# Binder variants against DNA distortion polypeptide 3

The target is DNA distortion polypeptide 3 from Enterobacteriaceae.

Target sequence: MKYLVKEFINEKYSKAVNILKDNLKEHYHVFYGVRLSEILFPTSEYGTDAFFKEFELINSVILPLVIFDFIDRKPIMVIGFEEVPGIDSLIDSGMEVVLLGKVRISGEILLG

Starting minibinder sequence: SLQETKARDAAAKANHKALVDKYEAIGDRIENGDGDLRELKRELMRTELQVLQALLVVVKVFLQL

Co-folded model of the target and the binder:
Amino acid sequence: MKYLVKEFINEKYSKAVNILKDNLKEHYHVFYGVRLSEILFPTSEYGTDAFFKEFELINSVILPLVIFDFIDRKPIMVIGFEEVPGIDSLIDSGMEVVLLGKVRISGEILLG
Amino acid sequence: SLQETKARDAAAKANHKALVDKYEAIGDRIENGDGDLRELKRELMRTELQVLQALLVVVKVFLQL
């Protein structure tokens, strides 16, 4: 069974990744499309109903940009446009979140 | 000092926000057909670059904390 390769990241995020990569120290890395459950973990006791509900919430969320510090091997910042899904969980966990604003450049709008 | 660091962070975020607001305003004019479309598209692209550069400043200031 064959599969098609799809466009994963939009132009605006790819521009942001490129400028960050080109201008930050080499131990900082920018990732796109990381699940929130990859960087957060519930504080409720493992195996409880509270734990599973908290995990399902964060496991359903895919983040836009995340900057990792590879020396500390920790995420340090999340960057999105108008909204970052899971923003309350990120802020409550001490993550820095930056919002870039509305996405207006749409190739379809400008071309069409 | 911590107070100076917080001031630089706030200034960088304010500048980024101002450029984002400018970017969104230009986009609104394009969507509403309000003005010369060719010039608005050029200004939109220029402002987008400024937003990305301001983002870089916000990130660099944060990483220096």
């Amino acid at each position: 069974m064959k599969y098609l390769v799809k466009e994963f990241i939009n132009e605006k995020y790819s521009k942001a990744v490129n400028i960050l990569k080109d201008n930050l120290k080499e131990h900082y890395h920018v990732f796109y499309g990381v699940r929130l459950s990859e960087i957060l973990f519930p504080t409720s006791e493992y195996g409880t109903d509270a734990f599973f509900k908290e995990f399902e919430l964060i496991n359903s969320v895919i983040l836009p940009l995340v900057i990792f510090d590879f020396i500390d091997r920790k995420p340090i910042m999340v960057i999105g446009f108008e909204e970052v899904p899971g923003i309350d969980s990120l802020i409550d966990s001490g993550m820095e979140v930056v919002l870039l604003g509305k996405v207006r450049i749409s190739g379809e709008i400008l071309l069409g | 000092s911590l107070q100076e660091t917080k001031a630089r962070d706030a200034a960088a975020k304010a500048n980024h926000k101002a450029l984002v607001d400018k970017y969104e305003a230009i986009g609104d004019r394009i969507e509403n057909g309000d003005g010369d479309l060719r010039e608005l598209k050029r200004e939109l692209m220029r402002t987008e670059l400024q937003v990305l550069q301001a983002l870089l400043v916000v990130v660099k200031v944060f990483l220096q904390l």

Every structure described here, like every gain, loss or neutral result, is computed rather than measured.

## 1. p.Lys60Arg

The replacement p.Lys60Arg, in helix 2 of the binder, is predicted to weaken binding severely. Lys60 rests against target Asn23 and hydrogen-bonds to its backbone. Arginine keeps the charge, but its broader tip may fit poorly here. The mutant cannot be placed reliably on the target, and the starting design remains the template.

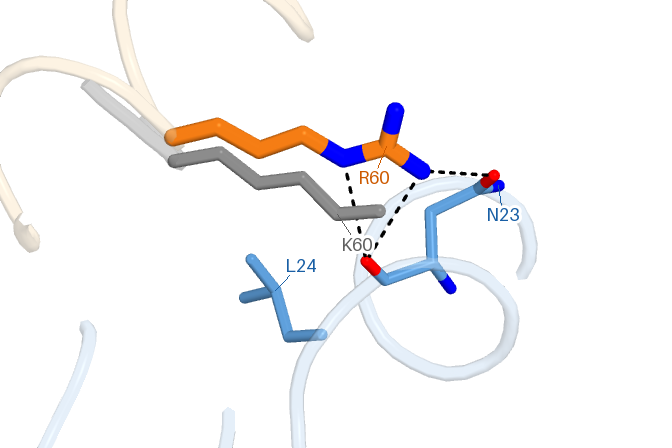
The p.Lys60Arg site, with the old side chain in gray, the new one in orange, and target Asn23 and Leu24 in blue. Dashes in these pictures mark polar contacts in a single prediction; the description keeps to bonds found in a majority of the models.

## 2. p.Leu63Ile

Near the end of helix 2, p.Leu63Ile is predicted to boost binding. Leucine touches target Leu24, Tyr28 and Ile76. Isoleucine keeps the latter two, while binder Lys60 picks up Leu24. Branching closer to the backbone may let the helix settle better against this largely nonpolar patch. The mutant becomes the template.

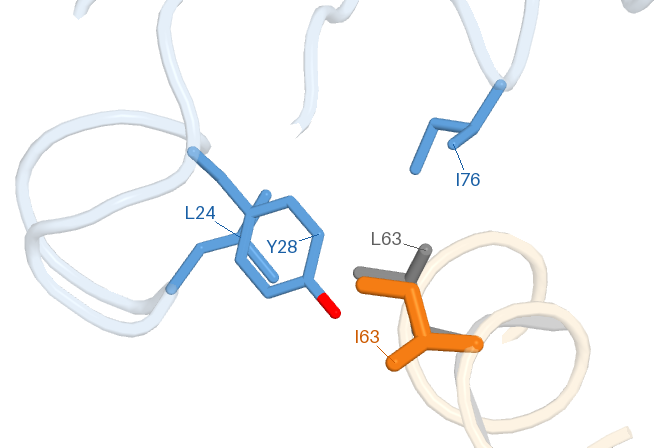
The p.Leu63Ile replacement beside target Leu24, Tyr28 and Ile76.

## 3. p.Leu55Ile

The p.Leu55Ile mutant is far less likely to bind, by the model. Leu55, in helix 2, nestles among target Ile79, Val98 and Leu100, whereas the mutant yields no dependable complex. Both side chains are hydrophobic and equal in size, which suggests that this site selects for leucine's shape.

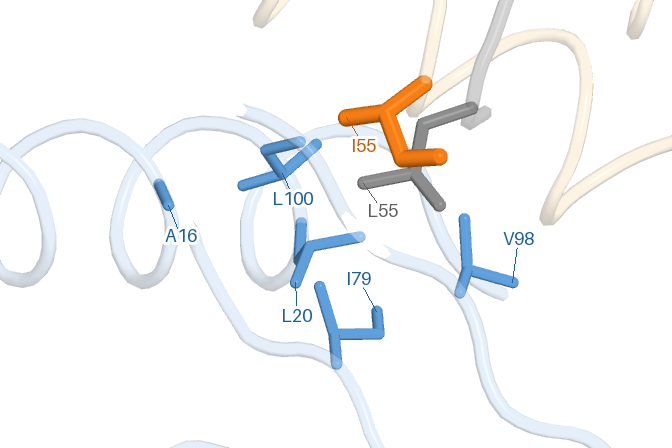
The p.Leu55Ile site with target Ala16, Leu20, Ile79, Val98 and Leu100.

## 4. p.Arg38Val

In helix 2, p.Arg38Val is predicted to be tolerated, with no clear gain. Arginine only grazes target Gly112. Valine meets target Leu111, and binder Met45 gains contact with target Leu110. These nonpolar contacts with the target's tail appear to add little, and the template is unchanged.

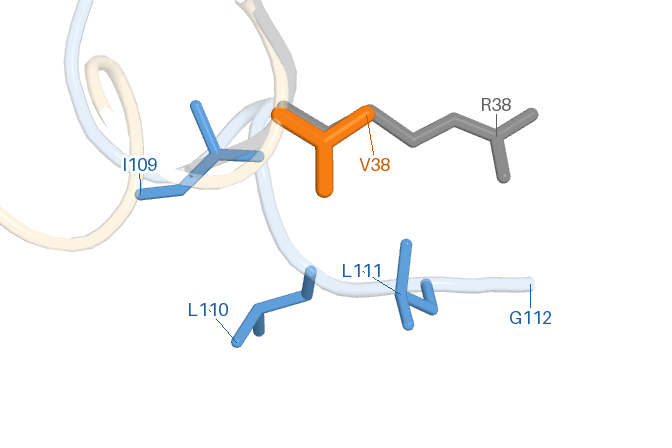
The p.Arg38Val site near target Ile109, Leu110, Leu111 and Gly112.

## 5. p.Val51Tyr

By the score, p.Val51Tyr is inferior to the template. Val51, in helix 2, lightly brushes target Leu100, and tyrosine finds no lasting partner. Binder Leu44, Leu52 and Leu55 also lose contact with target Arg104, Lys15 and Val98, respectively, so the bulky ring probably disturbs the seating of the helix.

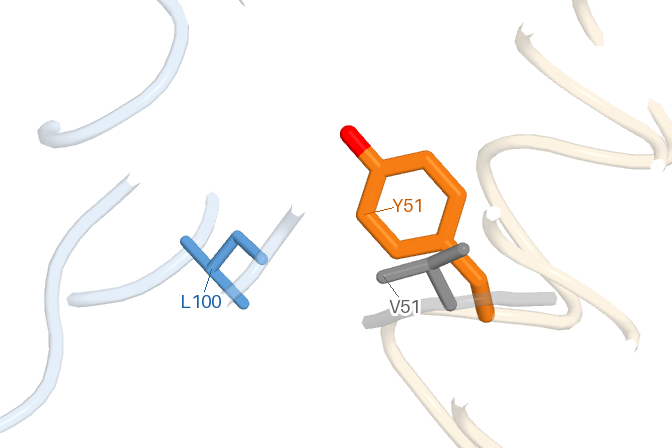
The p.Val51Tyr replacement next to target Leu100.

## 6. p.Leu56Val

Shortening a helix 2 side chain with p.Leu56Val is predicted to strengthen binding. Leucine lies against target Asn23 and Leu24, and valine against Ile19 and Asn23. Binder Leu55 now reaches target Leu20, and binder Asp28 forms a salt bridge with target Lys102. The smaller side chain may allow a snugger fit against the target's helix. Val56 is carried forward.

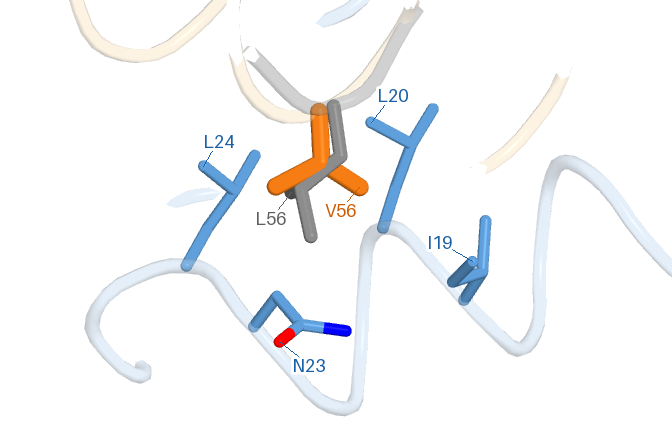
The p.Leu56Val site with target Ile19, Leu20, Asn23 and Leu24.

## 7. p.Ile63Met

The p.Ile63Met replacement is predicted to diminish binding. Methionine keeps isoleucine's contacts with target Tyr28 and Ile76 and adds Leu24, but binder Phe62 loses target Ile76. The longer, flexible chain may gain its reach at its neighbor's expense, and Ile63 stays.

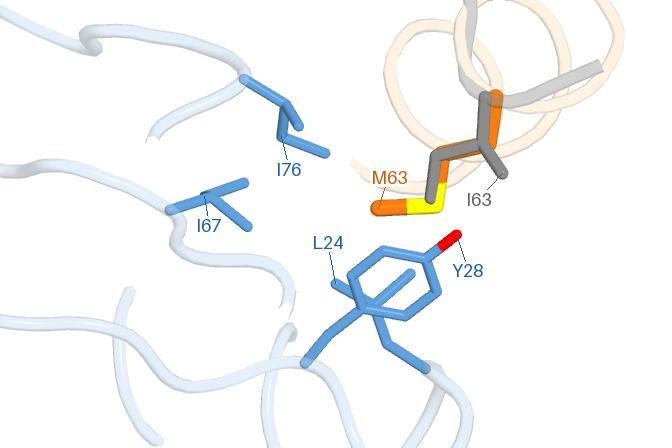
The p.Ile63Met replacement among target Leu24, Tyr28, Ile67 and Ile76.

## 8. p.Tyr23Phe

In helix 1, p.Tyr23Phe is predicted to be highly damaging. Tyrosine leans on target Lys12 and Arg104, while the mutant has no trustworthy bound arrangement. Only the hydroxyl is removed, hinting at a polar role, although the template's contacts do not explain so large a loss.

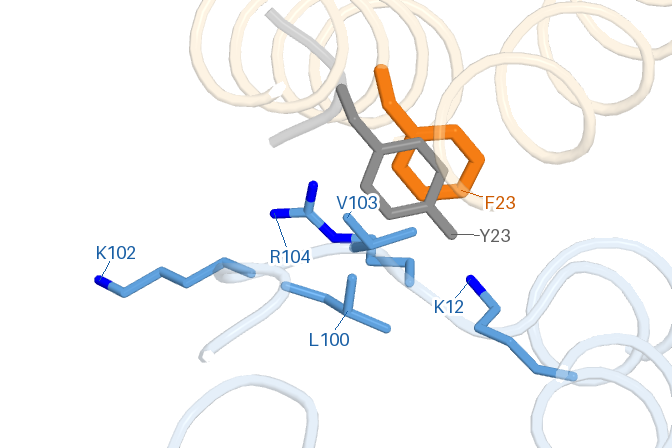
The p.Tyr23Phe site with target Lys12, Leu100, Lys102, Val103 and Arg104.

## 9. p.Val56Ser

With p.Val56Ser, the design is less likely to bind, by the model. Serine retains target Asn23 but gives up Ile19, probably being too small and polar to cover it. Binder Asp28 loses its salt bridge to target Lys102, and new helix 1 contacts with target Lys102 and Arg104 do not compensate.

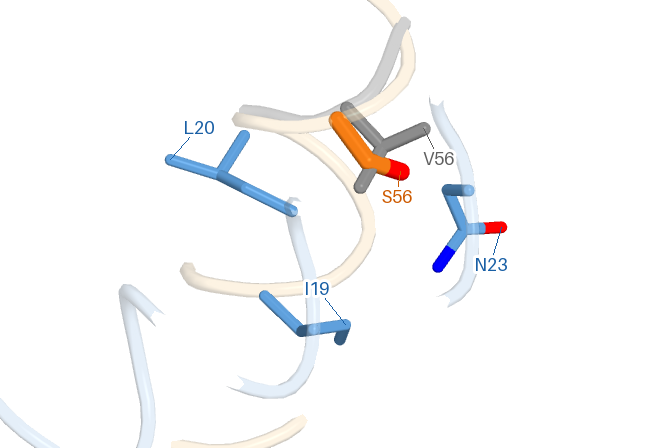
The p.Val56Ser replacement beside target Ile19, Leu20 and Asn23.

## 10. p.Met45Arg

The p.Met45Arg mutant is level with the template by the score. Met45, in helix 2, touches target Leu110, whereas arginine makes no persistent contact. Target Lys102 exchanges its salt bridge with binder Asp28 for packing against binder Glu24. The methionine contact seems dispensable, but the replacement is not adopted.

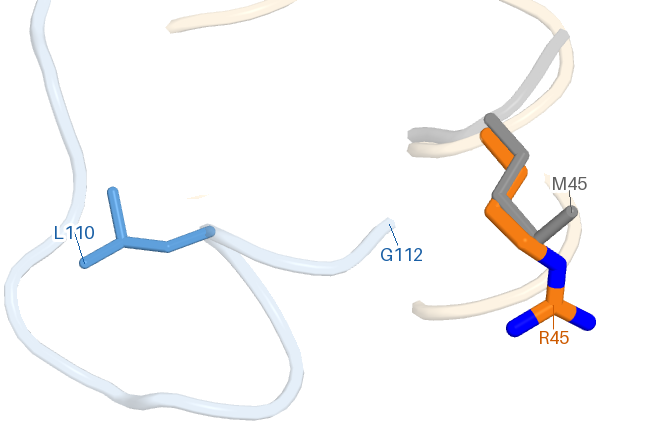
The p.Met45Arg site near target Leu110 and Gly112.

## 11. p.Lys41Arg

Predicted binding is essentially unchanged by p.Lys41Arg in helix 2. Lysine sits against target Ile109, while arginine merely skims Ile109, Leu110 and Leu111. Close packing at this position appears to matter little, and the template keeps Lys41.

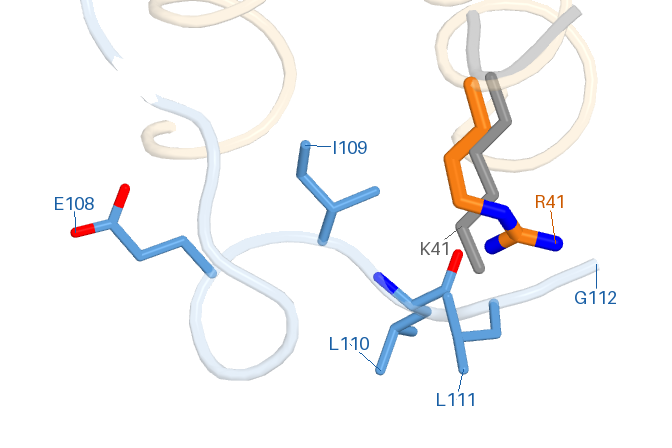
The p.Lys41Arg replacement alongside target residues Glu108 to Gly112.

## 12. p.Asp9Tyr

Early in helix 1, p.Asp9Tyr is predicted to be advantageous. Aspartate has no stable partner, whereas tyrosine both lies against target Glu96 and hydrogen-bonds to it. Binder Glu24 also gains contact with target Lys102. A neutral hydrogen-bond donor plausibly suits the acidic Glu96 better than another negative charge does. Tyr9 joins the template.

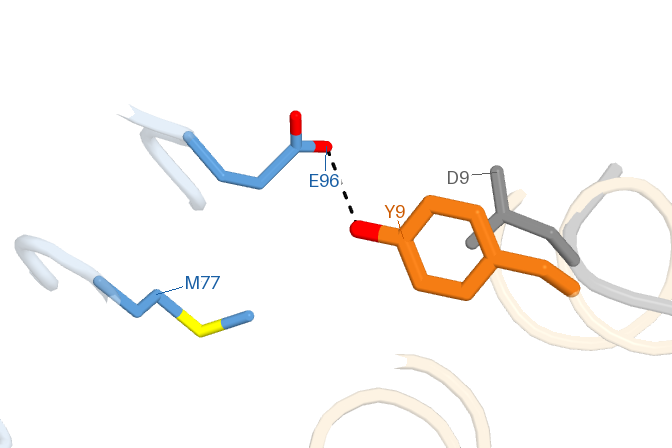
The p.Asp9Tyr site with target Met77 and Glu96.

## 13. p.His16Met

The p.His16Met mutant is about as likely to bind as the template, by the model. In helix 1, histidine's faint contact with target Val98, Leu99 and Leu100 gives way to firmer packing on Val98 and Leu100. However, binder Glu24 and Leu44 lose target Gly101 and Arg104, respectively, which may cancel the gain. His16 is retained.

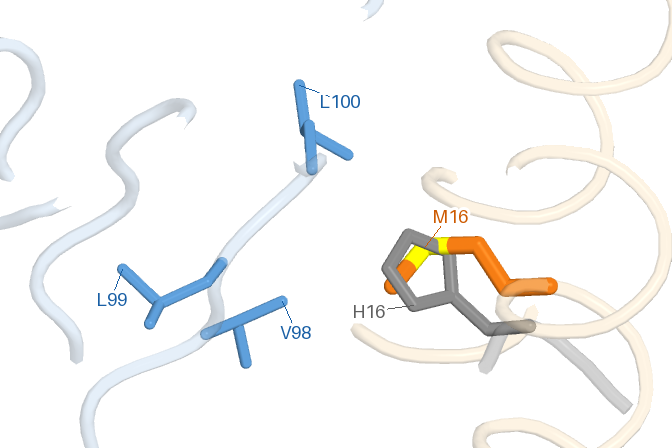
The p.His16Met replacement near target Val98, Leu99 and Leu100.

## 14. p.Ile63Tyr

Introducing p.Ile63Tyr is predicted to diminish binding sharply. Tyrosine keeps target Tyr28 but loses Ile76. Distant contacts shift too, with target Arg104 leaving binder Glu31 and Leu44 and meeting binder Glu48. The ring may be too large for this patch and so displace the binder.

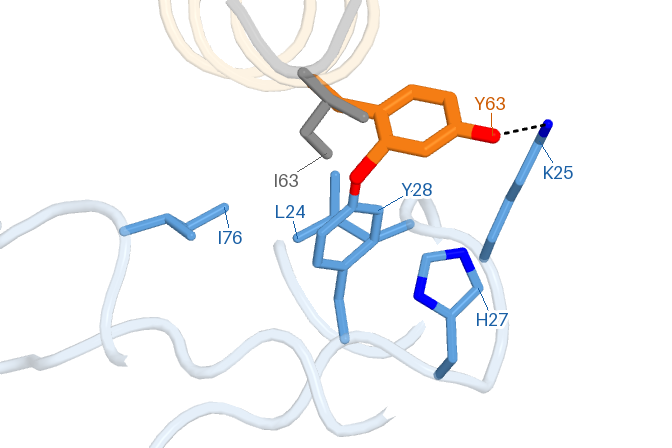
The p.Ile63Tyr site with target Leu24, Lys25, His27, Tyr28 and Ile76.

## 15. p.Leu44Phe

The helix 2 replacement p.Leu44Phe is predicted to be neutral. Phenylalanine preserves leucine's contact with target Arg104 and extends to Ile109. There seems to be room for a ring but little reward for it, so the template keeps Leu44.

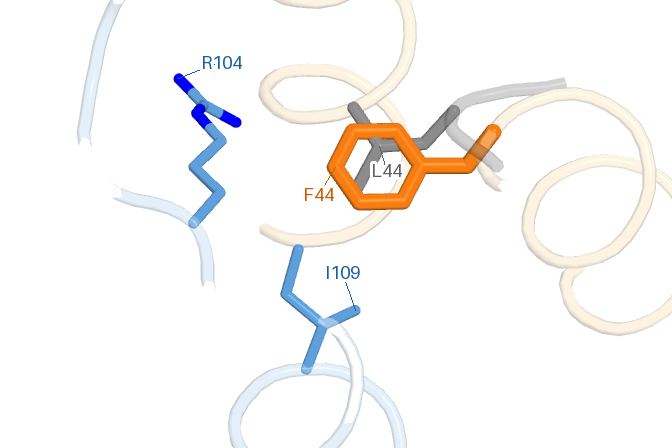
The p.Leu44Phe replacement beside target Arg104 and Ile109.

## 16. p.Gly27Asp

The p.Gly27Asp mutant is superior by the score. Gly27, in helix 1, offers target Arg104 only a backbone hydrogen bond, whereas aspartate forms a salt bridge with it as binder Glu31 loses its own. Binder Tyr23 moves its packing from target Arg104 to Lys102 and Val103, and binder Glu48 gains target Ile105. A better placed charge may anchor this target loop. Asp27 is kept.

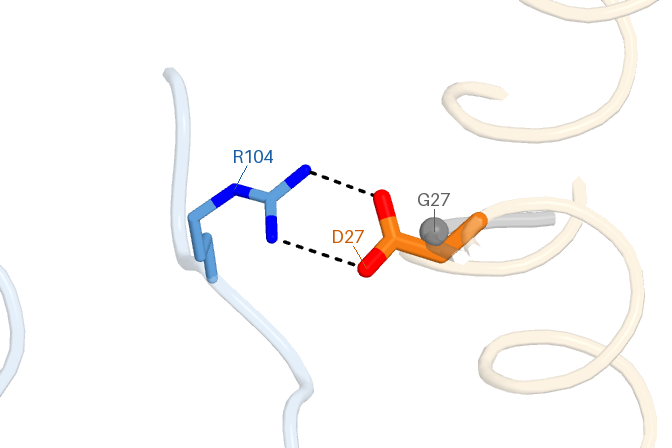
The p.Gly27Asp site with target Arg104.

## Resulting design and target preferences

The best design combines p.Asp9Tyr, p.Gly27Asp, p.Leu56Val and p.Leu63Ile. It is far superior to the start by the score, and its interface is predicted with confidence.

Final sequence: SLQETKARYAAAKANHKALVDKYEAIDDRIENGDGDLRELKRELMRTELQVLQALVVVVKVFIQL

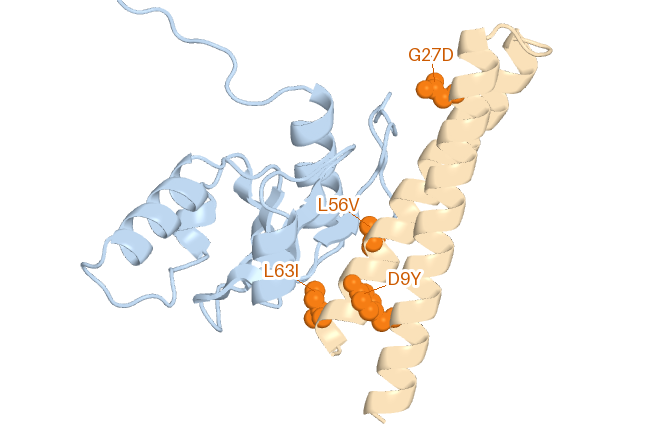
The final complex, with the target in pale blue, the binder in pale orange and side chains that differ from the start as orange spheres.

On binder helix 1, the predictions favor polar side chains matched to the target's charges. Tyr9 and Lys13 engage target Glu96, Glu24 hydrogen-bonds to the backbone of target Lys102, and Asp27 pairs with target Arg104. Position 23 favors tyrosine, which in the final model hydrogen-bonds to the Arg104 backbone.

On binder helix 2, they favor closely fitted nonpolar side chains: leucine at 55 against target Leu20 and Leu100, compact valine at 56 against target Asn23, and isoleucine at 63 against target Tyr28 and Ile76. Lysine is preferred to arginine at 60. Binder Val20, Glu48, Leu52, Val59 and Phe62 also line the interface but are not varied.

The replacements tried at binder positions 16, 38, 41, 44 and 45 change little, even when they add contacts. The predictions disfavor tyrosine at 51 or 63, methionine at 63 and serine at 56, and they heavily penalize the seemingly conservative swaps at 23, 55 and 60.